The binder covers a largely hydrophobic patch of β-strand on 7-alpha-hydroxysteroid dehydrogenase from Klebsiella pneumoniae, together with one face of an adjacent helix and a loop at the end of the modelled chain. It is a 125-residue nanobody, numbered sequentially and not by an antibody scheme. All structures and binding outcomes here are computational predictions, untested by experiment.

Target sequence: MNNSAKIALVTGGSRGLGRATVEALAQRGVNVVLTYKTCLAEANEVVTRVEALGARAIALPFSAGRNRHL

Starting nanobody: QVQLQESGGGLVQAGGSLRLSCAASGGTSSIIAMGWFRQAPGKEREFVAASVSVVDYTYYADSVRGRFTISRDNAKNTVYLEMNSLKPEDTAVYYCAAARWGTPSIPSADSYAFWGQGTQVTVSS

Structure prediction before any mutation:
Amino acid sequence: MNNSAKIALVTGGSRGLGRATVEALAQRGVNVVLTYKTCLAEANEVVTRVEALGARAIALPFSAGRNRHL
Amino acid sequence: QVQLQESGGGLVQAGGSLRLSCAASGGTSSIIAMGWFRQAPGKEREFVAASVSVVDYTYYADSVRGRFTISRDNAKNTVYLEMNSLKPEDTAVYYCAAARWGTPSIPSADSYAFWGQGTQVTVSS
């Protein structure tokens, strides 16, 4: 098993400390599921950045409560 | 080359229920999310629901939340859409779609690389 199989979930990963965490993980080859609350454009920038660093990402809208399952 | 095969469409009266299925085959290990879109005549295709396979996450369009449930059978590489309390405005062709990593947004059709042929759902009043 190599690092390309690792997946991290980063809540609030589209900005601030969350984005910094996502980018650090991507530099180490960790694939990232990140959440964002309101700004899709910021989330898309982070997904693009992770892919440029050689890892993989997906951005999920944050949703509160059990029905949102995060 | 992922292939998606939908089934379960049909005619149902308003207030009724219907269950759609979508079986994925081929390089399914590359799939990280599966979902449903729909397109009514003369309208743009719209997002319905998605299930992300790598985390426990589902997401619904506001128009169907509380009435539709998406679920997944990982052993069969199949997702289901259980549609309850159907309304005439739910009438559409329903498309299954699958996404790989690098998707910028789960509700966006642009995030999905693979698409089924569609199955018709008709809700009579």

Initially, the nanobody's CDR1 touches target I58, CDR2 runs from target I7 and V33 to the loop, and CDR3 spans the strands and helix. Each design changes the parent, meaning the best nanobody so far, and is compared with it.

## Design 1: Y59H and W101Y

Binder Y59 rests on target P61, and binder W101 covers target I7, N31, V33 and R56 through I58. The Y59H and W101Y changes are together predicted to compromise affinity. No reliable binding pose emerges. Smaller, more polar rings may cover these surfaces less well, but neither change can be blamed individually.

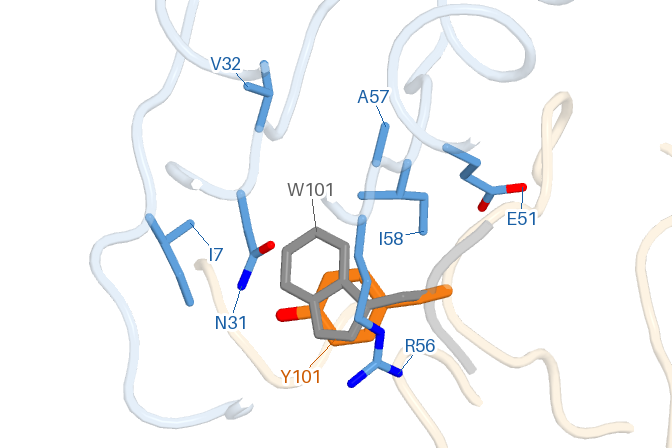
W101Y is shown near target I7, N31 and I58, with the old side chain gray, the new one orange and target residues blue. Only one of the repeated predictions is pictured each time, with dashes for its possible hydrogen bonds; the text goes by what most predictions agree on, which may be fewer bonds.

## Design 2: V55A and Y57H

Binder V55 touches target V33, while binder Y57 lies against target L60 and L70 and hydrogen bonds to the P61 backbone. With V55A and Y57H, binding is likely to be poorer. The nanobody's placement becomes uncertain, possibly because the pair removes too much nonpolar surface from CDR2.

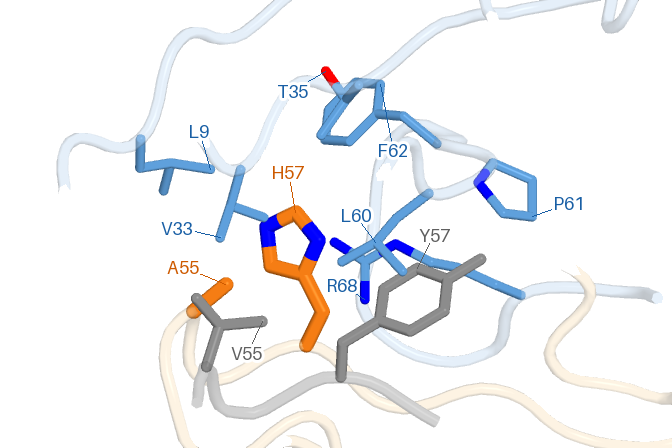
V55A and Y57H are shown with target V33, L60 and P61.

## Design 3: Y57D and Y59P

Both binder tyrosines meet target P61, and Y57 also reaches target L60 and L70. Introducing Y57D and Y59P weakens the predicted interaction. The model cannot settle on a complex. A charge beside leucines and a proline that restricts the CDR2 backbone are both plausible causes.

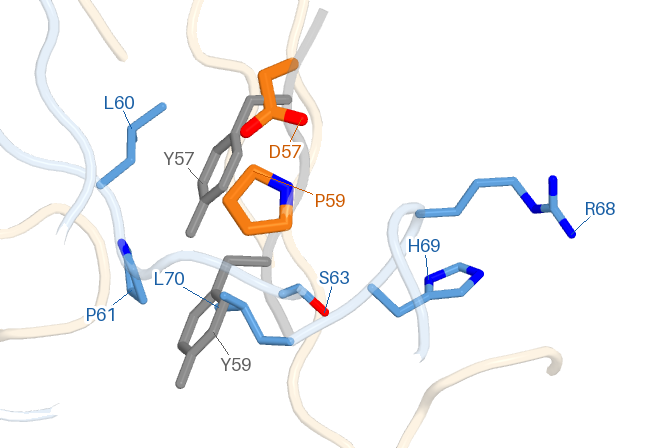
Y57D and Y59P are shown with target L60, P61 and L70.

## Design 4: D56Q

Binder D56 contacts target H69. In the D56Q variant, predicted recognition of the target is intact. Glutamine keeps that contact, suggesting that the negative charge is dispensable, and binder framework residue D62 gains a salt bridge with target R66. With no clear gain, the starting nanobody remains the parent.

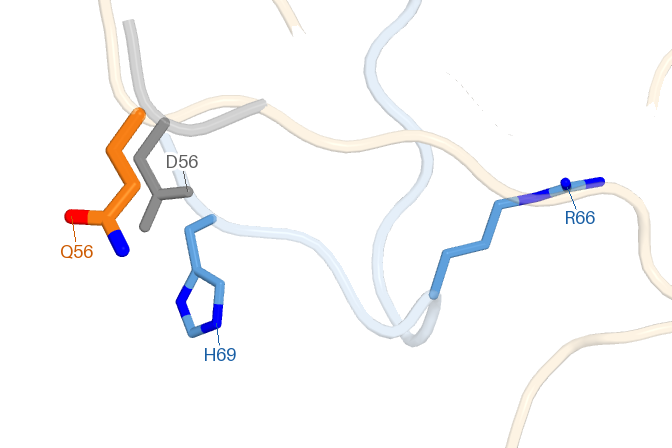
D56Q is shown with target R66 and H69.

## Design 5: V54I and P104S

Binder V54 touches target I7, and binder P104 sits against N44 on the target helix. The V54I and P104S pair boosts predicted affinity, and this design becomes the parent.

The longer isoleucine reaches target V33 as well as I7. Serine contacts target A43 and hydrogen bonds to N44, while its backbone bonds to target Y36. The salt bridge from binder D62 to target R66 appears, and CDR3 contacts shift, with binder I106 leaving target I58 for P61. Either fuller hydrophobic packing or the new hydrogen bonds could underlie the gain.

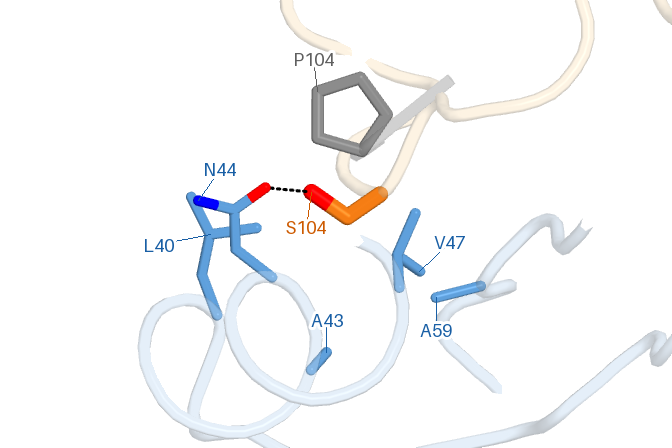
P104S is shown with target L40, A43 and N44.

## Design 6: V55Y

In the new parent, binder V55 touches target V33 and L70. Making the V55Y change is expected to worsen binding. Tyrosine trades both partners for target L9, and binder Y57 also loses target L70. The ring appears too bulky to occupy the valine's place.

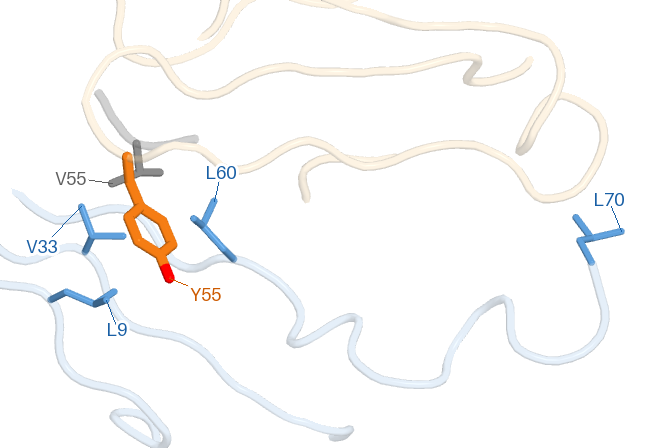
V55Y is shown with target L9, V33 and L70.

## Design 7: Y57F

Binder Y57 lies on target L60 and L70, hydrogen bonds to the P61 backbone and pairs its own backbone with that of target H69. The Y57F change weakens the modelled interaction. Phenylalanine touches target L60 and F62, but the hydrogen bonds, the L70 contact and binder D62's salt bridge disappear. The cost may come from this wider loss of contact with the target loop, beyond the missing hydroxyl itself.

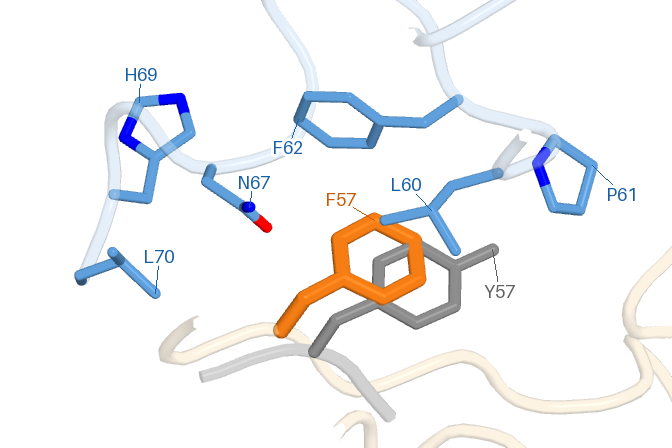
Y57F is shown with target L60, P61, F62 and L70.

## Design 8: Y59M

Binder Y59 rests on target P61. The Y59M variant is predicted to recognize the target about as well as the parent. Methionine maintains the contact, so a flexible nonpolar chain seems an adequate substitute for the ring. The change is not carried forward.

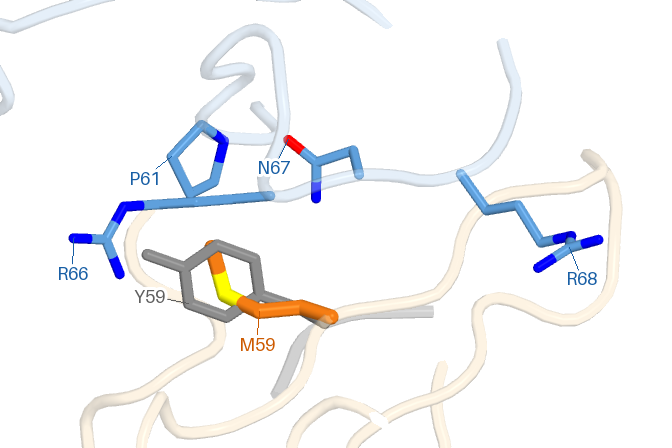
Y59M is shown with target P61 and R66.

## Design 9: S104W

Binder S104 touches target A43 and hydrogen bonds to target N44 and Y36. The S104W change raises predicted affinity and joins the parent.

Tryptophan gives up those interactions and lies against target L60. Binder T103 leaves target I58 and A59 for N44 and V47 on the helix, and binder S105 loses target L40. Burying a large ring against an exposed leucine probably outweighs the lost hydrogen bonds, which must compete with water.

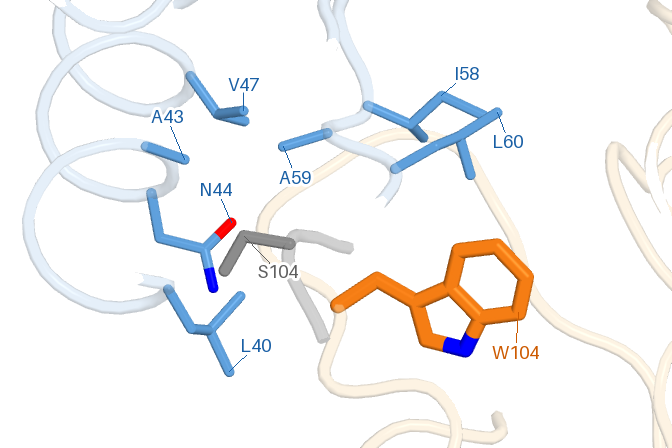
S104W is shown with target A43, N44, I58 and L60.

## Design 10: I32E

Binder I32, in CDR1, contacts target I58. With I32E, binding is likely to be much poorer. No dependable pose is found. A carboxylate is costly to bury against a hydrocarbon side chain, which may explain why so small a contact matters so much.

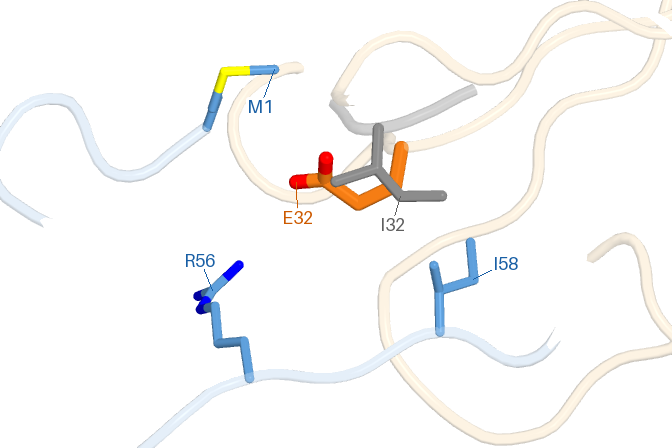
I32E is shown with target M1, R56 and I58.

## Design 11: Y57Q and T103Q

Binder Y57 touches target L60, P61 and L70 and bonds to the P61 backbone, while binder T103 meets target N44 and V47. Together, Y57Q and T103Q leave the predicted interaction about the same, and neither is retained.

Binder Q57 only grazes target R66, whereas Q103 keeps target N44 and hydrogen bonds to T48. Binder F47 and Y59 take up target L70, and binder Y60 forms a backbone hydrogen bond with target R68. These additions may offset the tyrosine's lost contacts.

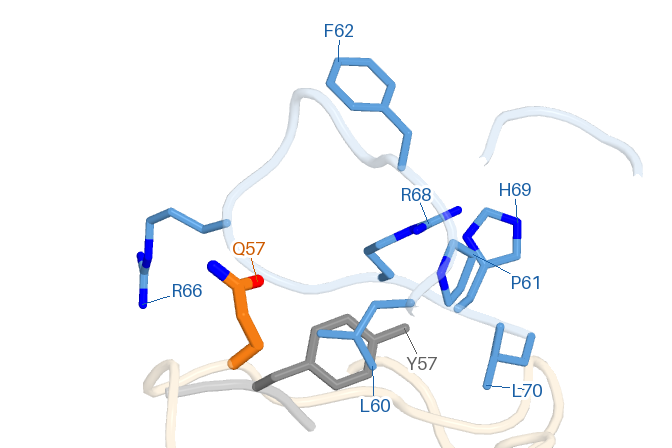
Y57Q is shown with target L60, P61, R66 and L70.

## Design 12: Y57H

Binder Y57 again starts against target L60, P61 and L70. In the Y57H variant, computed recognition is comparable, and the parent stands. Histidine just brushes target L60, but binder F47, Y59 and I106 all gain contact with target L70. Tyrosine thus seems replaceable when other residues cover that leucine. This also points toward V55A in design 2, although the parents differ.

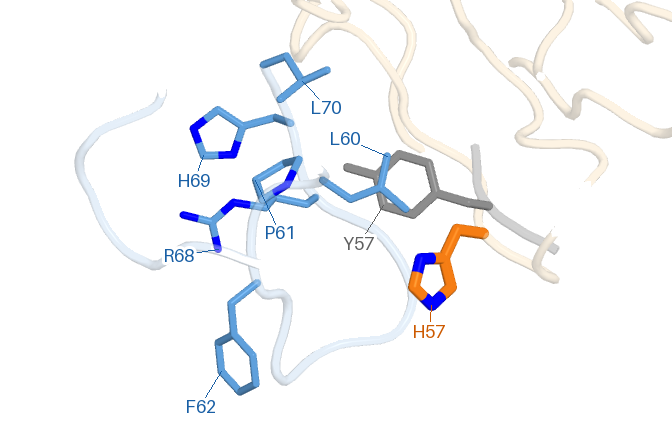
Y57H is shown with target L60, P61 and L70.

## Design 13: W104Q

Binder W104 lies on target L60. The W104Q change severely compromises predicted affinity. Glutamine turns to target N44 and V47, while binder T103 loses N44 and binder I106 loses target P61. Binder S105 gains target Y36 and L40, and binder W101 regains target V33, but these apparently cannot replace the ring's packing on the strand.

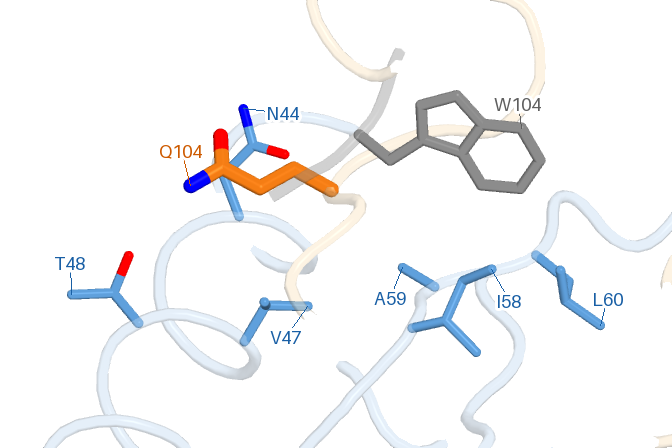
W104Q is shown with target N44, V47 and L60.

## Design 14: T103P

Binder T103 sits against target N44 and V47. If T103P is made, binding is likely to be better, so this design becomes the parent. Proline touches the same residues, and the contacts do not explain the gain. Its ring may hold CDR3 in a shape suited to binding.

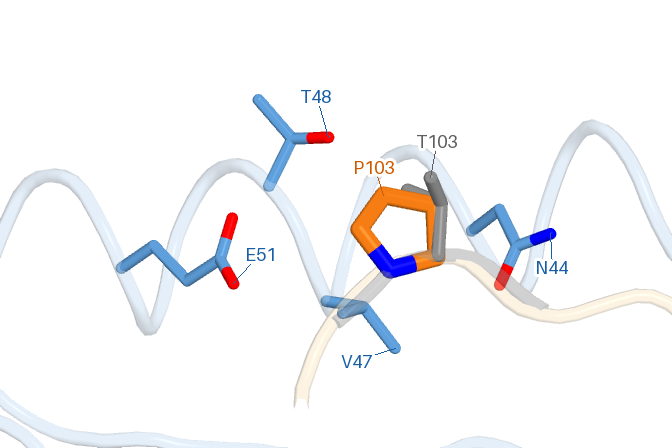
T103P is shown with target N44, V47 and T48.

## Design 15: Y59M and W101F

Binder Y59 now touches target P61 and R66, and binder W101 covers target I7, N31 and R56 through I58. Combining Y59M with W101F greatly weakens the predicted interaction.

Methionine keeps only target P61, and phenylalanine only target R56 and A57. Binder Y57 loses target N67, and binder D62 loses its salt bridge. Because Y59M alone is neutral in design 8, the smaller ring at 101 is the likelier cause, though that comparison involves an earlier parent.

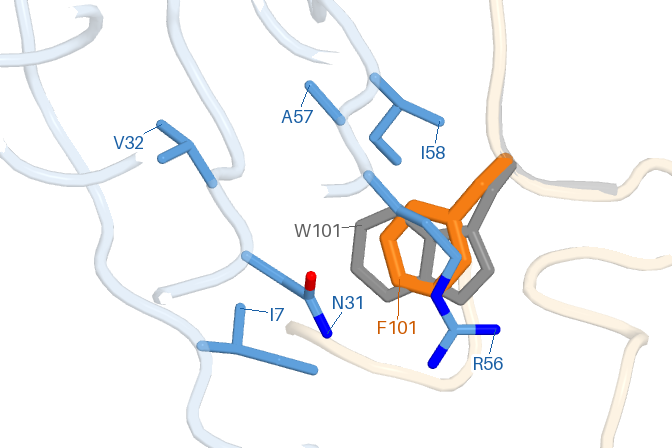
W101F is shown with target I7, N31, R56, A57 and I58.

## Design 16: Y57F and G102S

Binder Y57 contacts target L60, P61, N67 and L70, hydrogen bonding to N67 and the P61 backbone. Binder G102 makes a backbone hydrogen bond with target A57. In the variant carrying Y57F and G102S, predicted recognition is far poorer.

Phenylalanine retains only target L60 and P61. Serine bonds to target E51 instead of A57, while binder P103 leaves the helix and binder I106 loses target P61. A side chain at 102 may displace CDR3, but Y57F is unfavorable alone in design 7, so both changes may contribute.

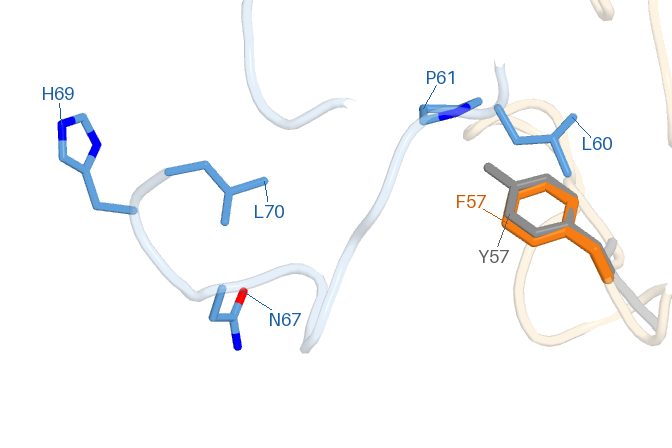
Y57F is shown with target L60, P61, N67 and L70.

## Design 17: W104T

In this parent, binder W104 covers target I58 and L60. The W104T change sharply reduces predicted affinity. Threonine makes only glancing contact with target N44, V47 and A59. Binder I106 reaches target L60, but binder G102 loses its backbone bond and P103 loses target N44. As with glutamine, a smaller polar residue seems unable to anchor CDR3 as tryptophan does.

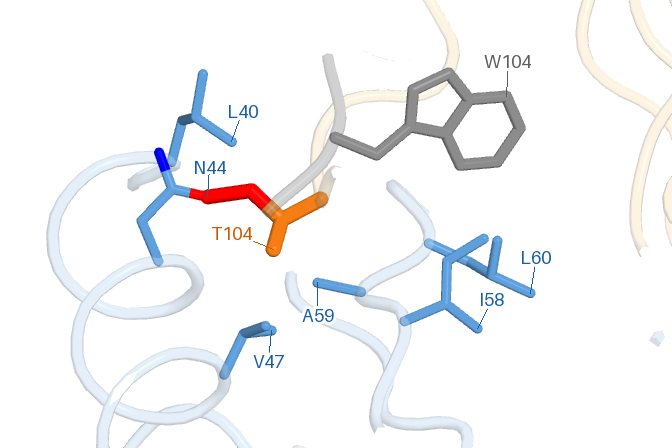
W104T is shown with target N44, V47, I58 and L60.

## What the target wants from a binder

Design 14 is the best overall, differing from the start by V54I, T103P and P104W. Its interface is modelled with confidence, and its predicted binding is far better than that of the starting nanobody.

Final nanobody: QVQLQESGGGLVQAGGSLRLSCAASGGTSSIIAMGWFRQAPGKEREFVAASVSIVDYTYYADSVRGRFTISRDNAKNTVYLEMNSLKPEDTAVYYCAAARWGPWSIPSADSYAFWGQGTQVTVSS

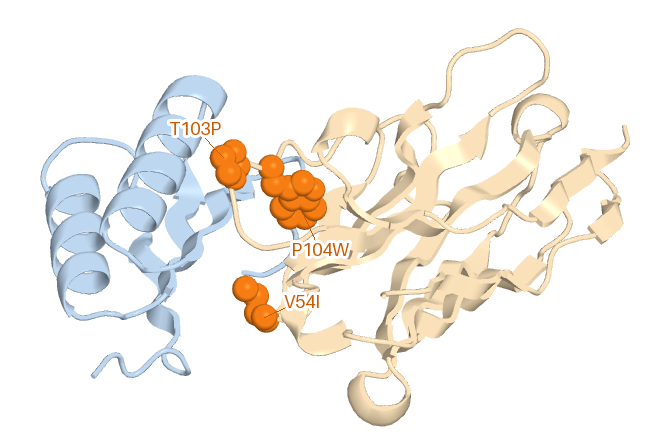
The final complex is shown with the target in pale blue, the binder in pale orange and side chains that differ from the start as orange spheres.

The predictions favor broad hydrophobic coverage of the target strands. Binder W104 on target I58 and L60 has the most direct support, while the case for binder W101, spread from target I7 to I58, rests on paired changes. Between the tryptophans, the favored residues are glycine at 102, whose backbone bonds to target A57, and proline at 103, against the helix. Aliphatic side chains complete the patch, with binder I32 on target I58 and binder I54 and V55 on target V33.

Toward the target loop, the predictions allow more variety. Binder Y57 combines packing with hydrogen bonds, and binder D62 pairs with target R66, yet an earlier parent tolerates histidine at 57 as neighboring residues cover target L70. Glutamine at binder position 56 and methionine at 59 are each neutral when tried alone.

The predictions argue against a negative charge at binder position 32, a bulky ring at 55, phenylalanine at 57 and smaller polar replacements for W104. Less directly, they also disfavor a smaller ring at 101 or a side chain at 102.